The target is 60S ribosomal protein L25, from Opisthokonta.

Target sequence: MDAYKVIVSPIASETAMKKVEDGNILVFQVDIKANKNQIKSAVKELYEVDVQYVHTLVRPNGTKKAYIRLTADHDALDVANRIGYI

Starting minibinder sequence: SEEELRAIYLGQIAESAQKFINKGYGDAIEDFRNPDFSKMSADSLKYTAEILRDAFVEYVAEANQ

All structures and binding outcomes described here are computed predictions, not measurements.

Were the starting binder, our first parent, to take on I29W and A55L, the predicted result would be a large loss of binding. Binder Ile29 in helix 2 and Ala55 in helix 3 both graze target Leu57, and Ala55 also grazes target Tyr67. With both enlarged, the binder cannot be placed reliably on the target. Crowding is a plausible cause, but there are no dependable new contacts to inspect.

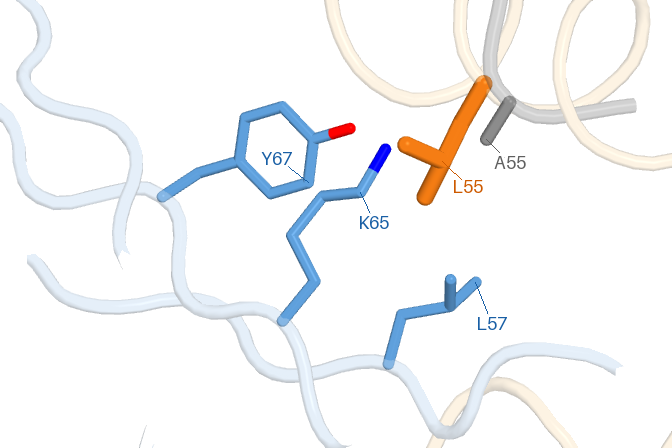
A55L beside target Leu57, Lys65 and Tyr67, with the old side chain gray, the new one orange and target residues blue. These views use one predicted model apiece and draw its polar contacts as dashes; the discussion ignores those that don't recur across predictions.

Following D54L and A55V, the target is expected to be bound far worse than by the parent. Binder Val55 now rests against target Leu57 and Tyr67, but Leu54 cannot keep the aspartate's salt bridge to target Lys19. Hydrogen bonds to target His55 and Tyr53 also disappear, suggesting that the binder sits a little differently.

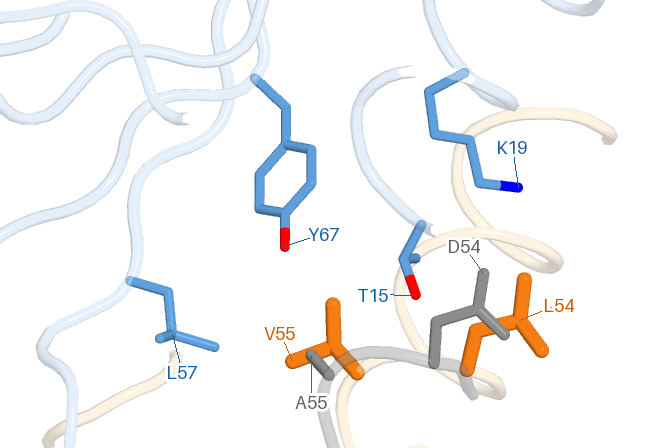
A55V and D54L with target Thr15, Lys19, Leu57 and Tyr67.

For A55Y with E62M, the predicted outcome is a large loss of affinity. Binder Tyr55 reaches target Leu57 and Arg59, while Met62 lies against target Pro60 as the glutamate does. These contacts do not explain the loss, though a bulky ring at binder position 55 may keep helix 3 from settling closely.

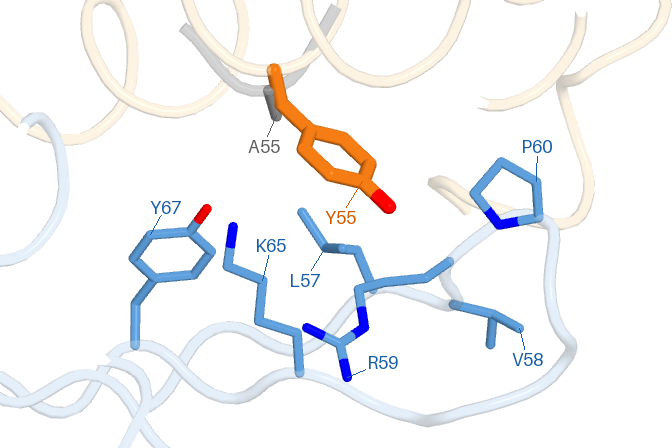
A55Y among target Leu57, Arg59, Pro60 and Tyr67.

Were the binder to adopt A28F and D54V, modelled binding would fall sharply. Binder Phe28 keeps the backbone hydrogen bond to target Val58 and adds packing there. Binder Val54 meets target Thr15 but gives up the salt bridge to target Lys19. Both variants that remove this charge fare badly, which suggests that it matters, although each carries a second substitution.

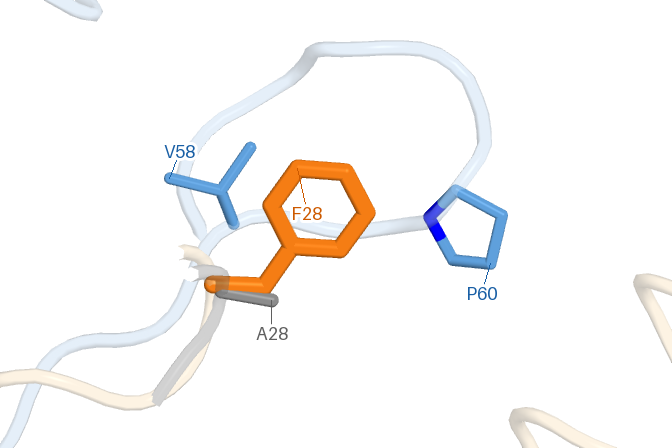
A28F next to target Val58 and Pro60.

Following D31N and D43V, the target is predicted to be bound about as well as by the parent. Binder Asp31 forms a salt bridge with target Lys36 and hydrogen bonds with target His55 and the Thr56 backbone. Asparagine, similar in size and still polar, retains hydrogen bonding to target Thr56 and bonds to Lys36 through its own backbone. Binder Val43 loses the salt bridge to target Arg69, so neither ion pair appears indispensable.

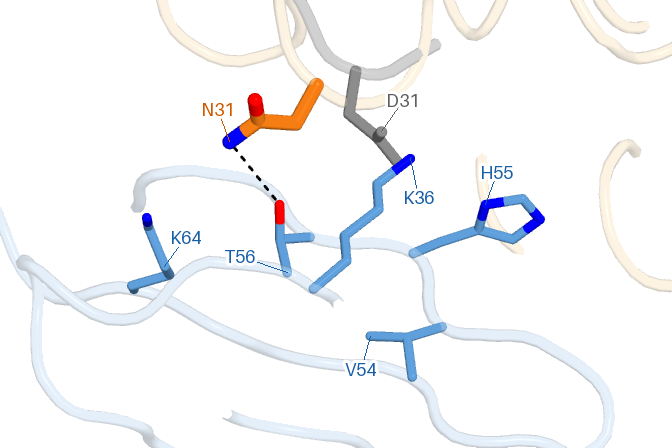
D31N with target Lys36, His55 and Thr56.

For I51V with Y59M, the computed outcome is a steep drop in affinity. Binder Val51 still touches target Lys19 and Tyr67, with one carbon fewer. The ring of binder Tyr59 covers target Arg59 and Pro60, whereas methionine meets only the proline, and binder Ala63 loses its contact there. Thinner packing at either site could be responsible.

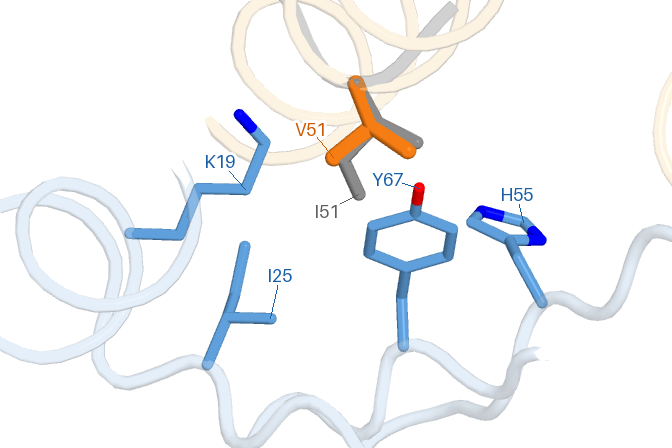
I51V amid target Lys19, Ile25, His55 and Tyr67.

Were the binder to carry D43E and Y59F, predicted binding would be essentially unchanged. Binder Glu43 preserves the salt bridge to target Arg69, and Phe59 preserves the packing against target Arg59 and Pro60. The tyrosine's ring therefore seems more useful than its hydroxyl.

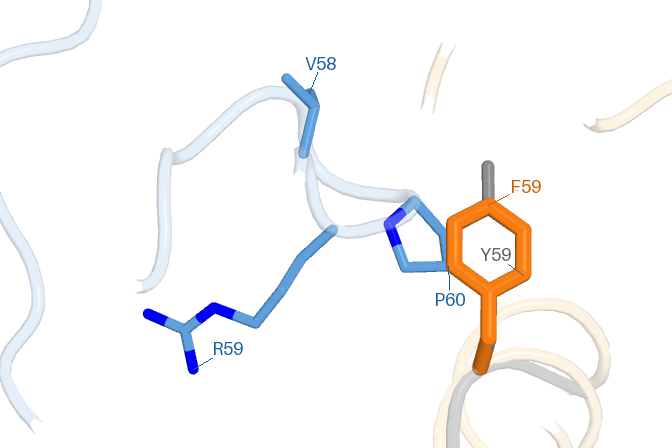
Y59F alongside target Val58, Arg59 and Pro60.

Following D43E and Y47Q, the target is expected to be held about as well as by the parent. Binder Glu43 again pairs with target Arg69. Binder Tyr47 lies across target Asp22, Gly23, Ile25 and Arg69 and hydrogen bonds to the Asp22 backbone. Glutamine leaves target Asp22 and Ile25 but hydrogen bonds to target Tyr53 and Arg69, which may balance the exchange.

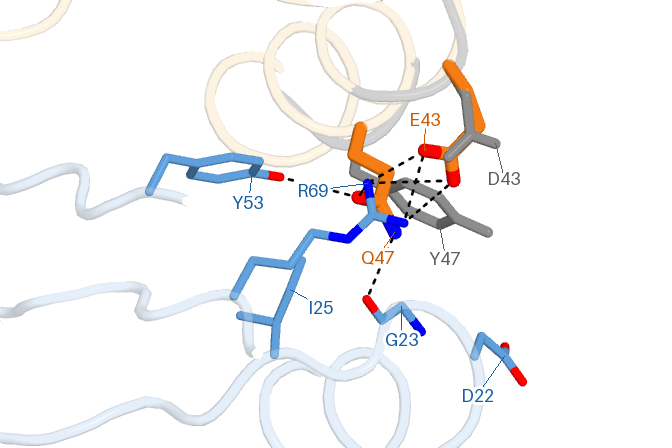
Y47Q and D43E with target Asp22, Gly23, Ile25, Tyr53 and Arg69.

For S44D with E50I, the predicted outcome is a gain of affinity. Binder Asp44 keeps the serine's links to target Gln52 and Tyr53 and turns a hydrogen bond with target Arg69 into a salt bridge. Binder position 50 only brushes target Lys19, whether it is glutamate or isoleucine. The new charge beside the arginine is thus the likelier cause, though it is not tested alone. This variant becomes the parent.

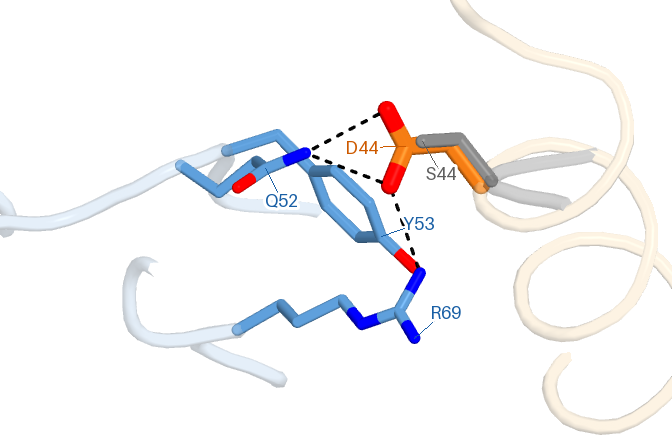
S44D beside target Gln52, Tyr53 and Arg69.

Were this parent to take on F37Y and Y47Q, the modelled result would be an improvement in binding. Binder Phe37, in a loop, has no lasting target contact, while tyrosine just reaches target His55. Binder Gln47 stays against target Gly23 and Ile25 but lets go of Asp22, and binder Ile51 gains contact with target Ile25. The contacts offer no clear explanation, and Y47Q makes little difference in its earlier pairing. Both substitutions are carried forward.

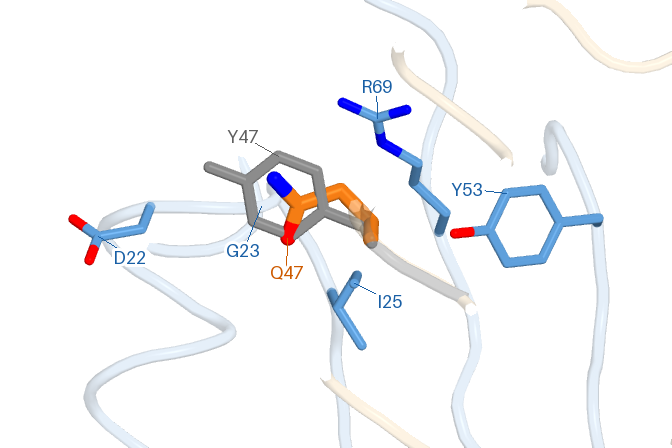
Y47Q near target Asp22, Gly23, Ile25 and Arg69.

Following D31E and I51Y, the target is predicted to be bound much less well than by the new parent. Binder Glu31 keeps the salt bridge to target Lys36 but loses the hydrogen bond to target His55. Binder Tyr51 contacts that histidine in place of target Ile25, and binder Phe32 parts from target Leu57. Two longer side chains may disturb the fit around the histidine.

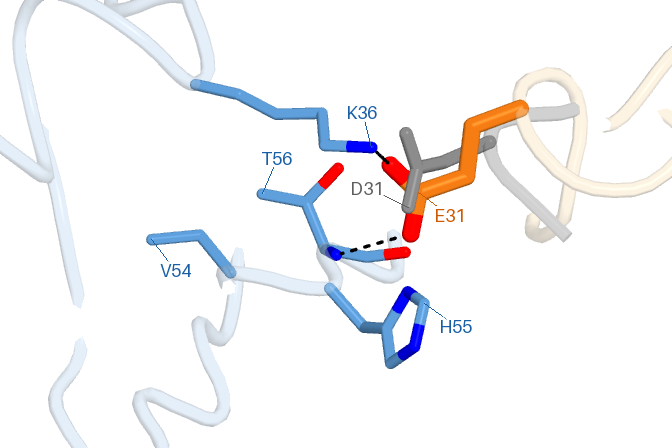
D31E with target Lys36, His55 and Thr56.

For D31L with T48L, the computed outcome is a large loss of affinity. Binder Asp31 and Thr48 each hydrogen bond to target His55, which leucine side chains cannot do. The leucines still pack, against target Thr56 and His55 respectively, but the salt bridge to target Lys36 is gone. Covering a polar ring while removing its partners is probably costly.

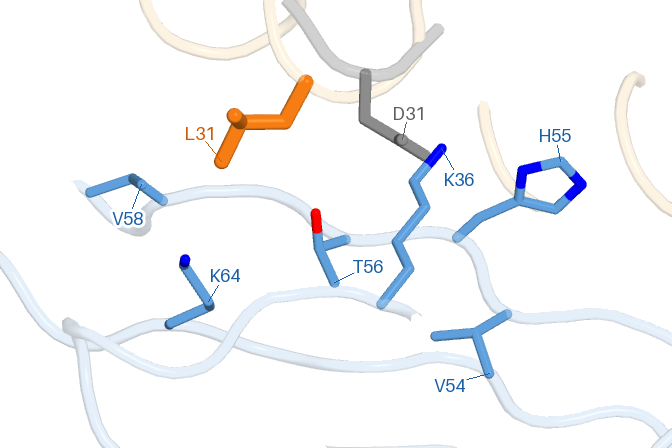
D31L among target Lys36, His55, Thr56 and Val58.

Were the binder to acquire D44F and A63R, predicted binding would weaken. Binder Phe44 retains packing against target Tyr53 but forfeits the aspartate's hydrogen bond to target Gln52 and salt bridge to Arg69. Binder Arg63 touches target Pro60 just as alanine does, so the lost polar contacts are the more evident explanation.

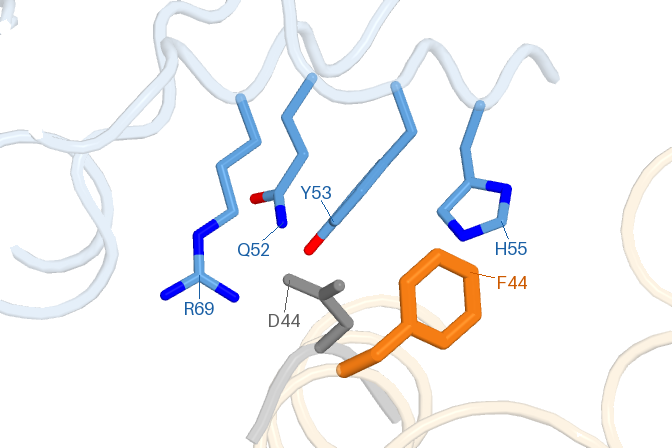
D44F next to target Gln52, Tyr53 and Arg69.

Following P35T and Y59H, the target is expected to be bound better than by the parent. Binder Pro35 makes no consistent contact, whereas threonine lightly touches target Lys36 and His55. Binder His59 offers another flat ring to target Arg59 and Pro60, and the backbone of binder Asp44 regains a hydrogen bond to target Tyr53. Replacing the rigid proline may let the loop settle more favorably. This variant is now the parent.

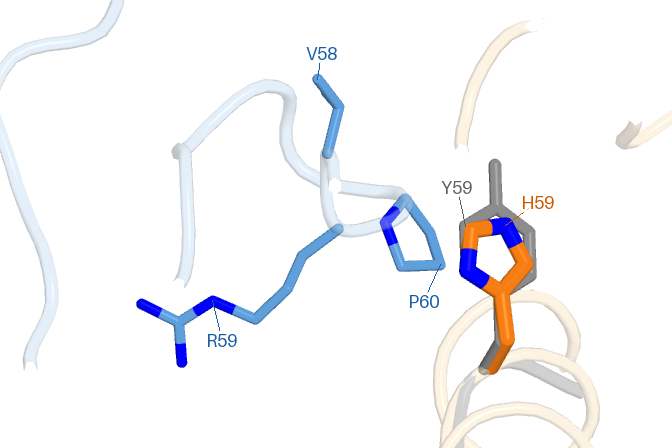
Y59H beside target Val58, Arg59 and Pro60.

For K46R with H59Y, the prediction is little change in affinity. Binder position 46 has no stable target contact with either side chain, and Tyr59 covers target Arg59 and Pro60 as histidine does. The two rings look interchangeable, hinting that the preceding gain owes more to binder Thr35, though no variant isolates it. The parent is kept.

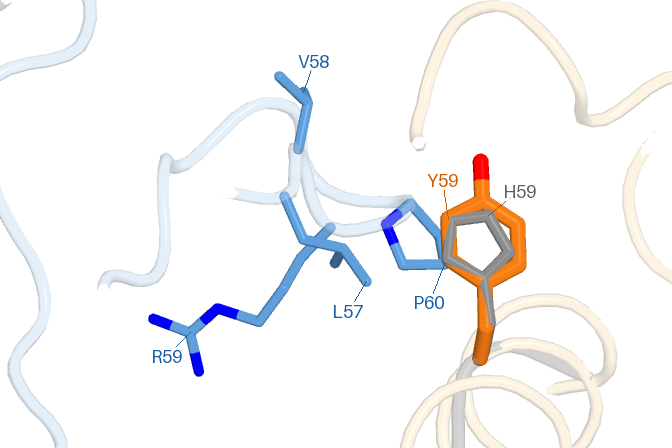
H59Y with target Leu57, Val58, Arg59 and Pro60.

Were the binder to take on Q47F and A55I, the expected result would be a loss of binding. Binder Phe47 adds target Asp22 to the glutamine's contacts. Binder Ile55 presses against target Leu57 and Tyr67, which alanine only skims, while binder Phe32 loses its hold on that leucine. Every variant that enlarges binder Ala55 fares worse, consistent with limited room there.

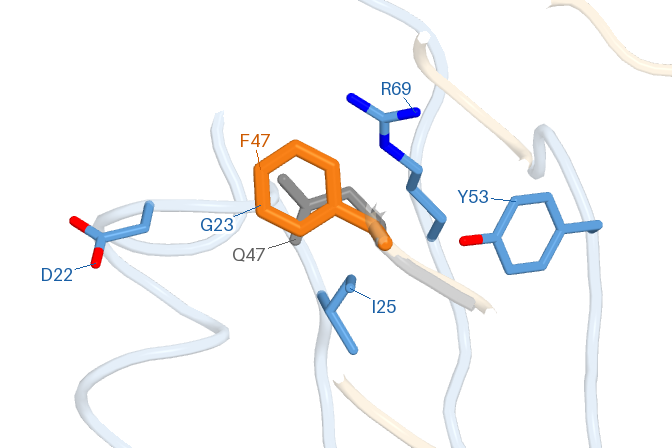
Q47F amid target Asp22, Gly23, Ile25 and Arg69.

Following D31I and I51V, the target is predicted to be bound less well than by the parent. Binder Ile31 replaces the aspartate's polar network with faint contacts to target His55 and Thr56. The shorter binder Val51 keeps target Lys19 and Tyr67 but no longer reaches Ile25. Either change could contribute.

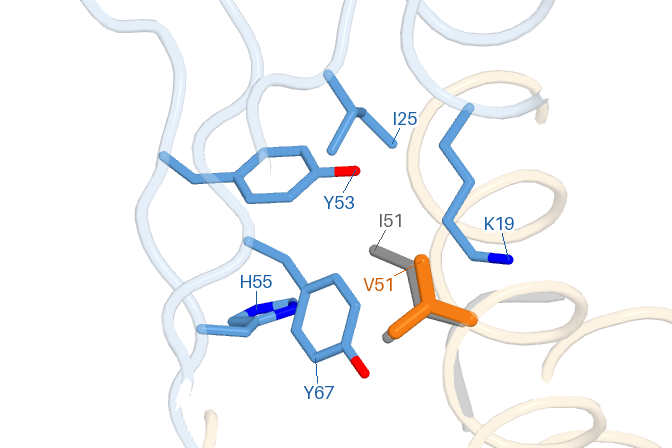
I51V near target Lys19, Ile25 and Tyr67.

For Y37R with T48K, the modelled outcome is a severe loss of affinity. Binder Arg37 loses the tyrosine's light touch on target His55. Binder Lys48 still lies against that histidine, but the hydrogen bonds to it from binder positions 48 and 31 both vanish. A long, positively charged side chain seems poorly suited to the small threonine's site.

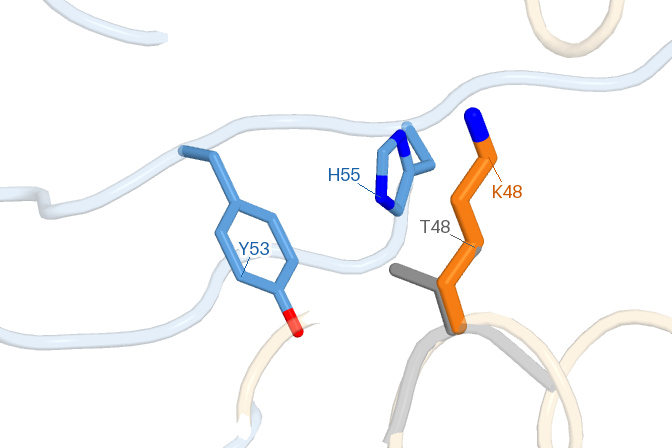
T48K beside target Tyr53 and His55.

Were the binder to adopt D31Y and H59Y, computed binding would decline. Binder Tyr31 leans on target Lys36 and Thr56 without the aspartate's salt bridge or hydrogen bonds. Binder Tyr59 keeps the contacts with target Arg59 and Pro60 and is tolerated alongside K46R, so D31Y is the likelier cause.

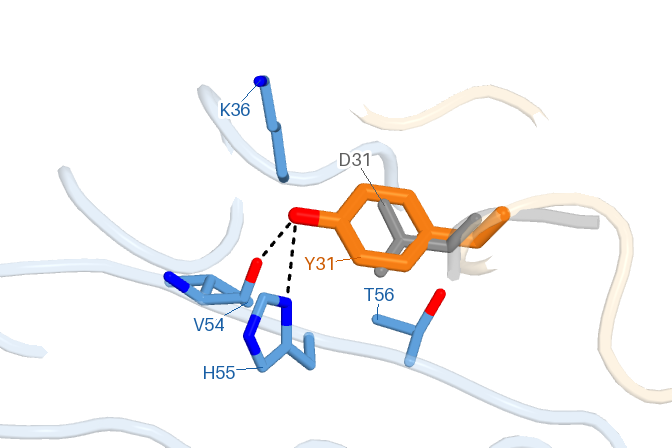
D31Y with target Lys36, His55 and Thr56.

The best design overall carries P35T, F37Y, S44D, Y47Q, E50I and Y59H. It is predicted to bind far better than the starting binder, and its interface is modelled with confidence.

Final sequence: SEEELRAIYLGQIAESAQKFINKGYGDAIEDFRNTDYSKMSADDLKQTAIILRDAFVEHVAEANQ

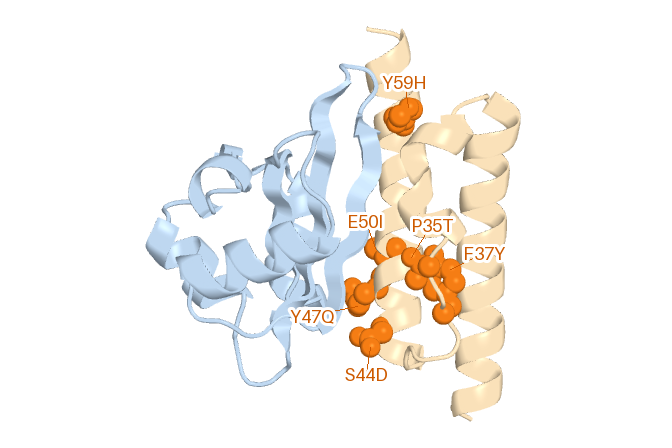
The final complex, with the target pale blue, the binder pale orange and side chains that differ from the start as orange spheres.

What does this target want from a binder? Since the substitutions come in pairs, preferences at single positions remain inferences. Around target His55, the predictions favor short polar side chains: threonine at binder position 48 and aspartate at 31, where asparagine is also tolerated. They favor aspartate at binder position 44, facing target Gln52 and Arg69, and at 54, facing target Lys19. The charge at binder position 43 appears less important, and position 47 accommodates glutamine or tyrosine.

For packing, the predictions favor isoleucine at binder position 51, against target Lys19, Ile25 and Tyr67, and a small alanine at 55, beside target Leu57. Binder position 59 suits a flat ring, whether histidine, tyrosine or phenylalanine, over target Arg59 and Pro60. The best design also retains the backbone bond from binder Ala28 to target Val58, binder Phe32 against target His55 and Leu57, and binder Glu58 paired with target Thr15 and Lys65.

The changes to avoid, on these predictions, are enlarging binder Ala55, resizing Ile51, removing the ring at 59, putting larger or nonpolar side chains at 31 or 48, and trading the acids at 44 or 54 for hydrophobic residues.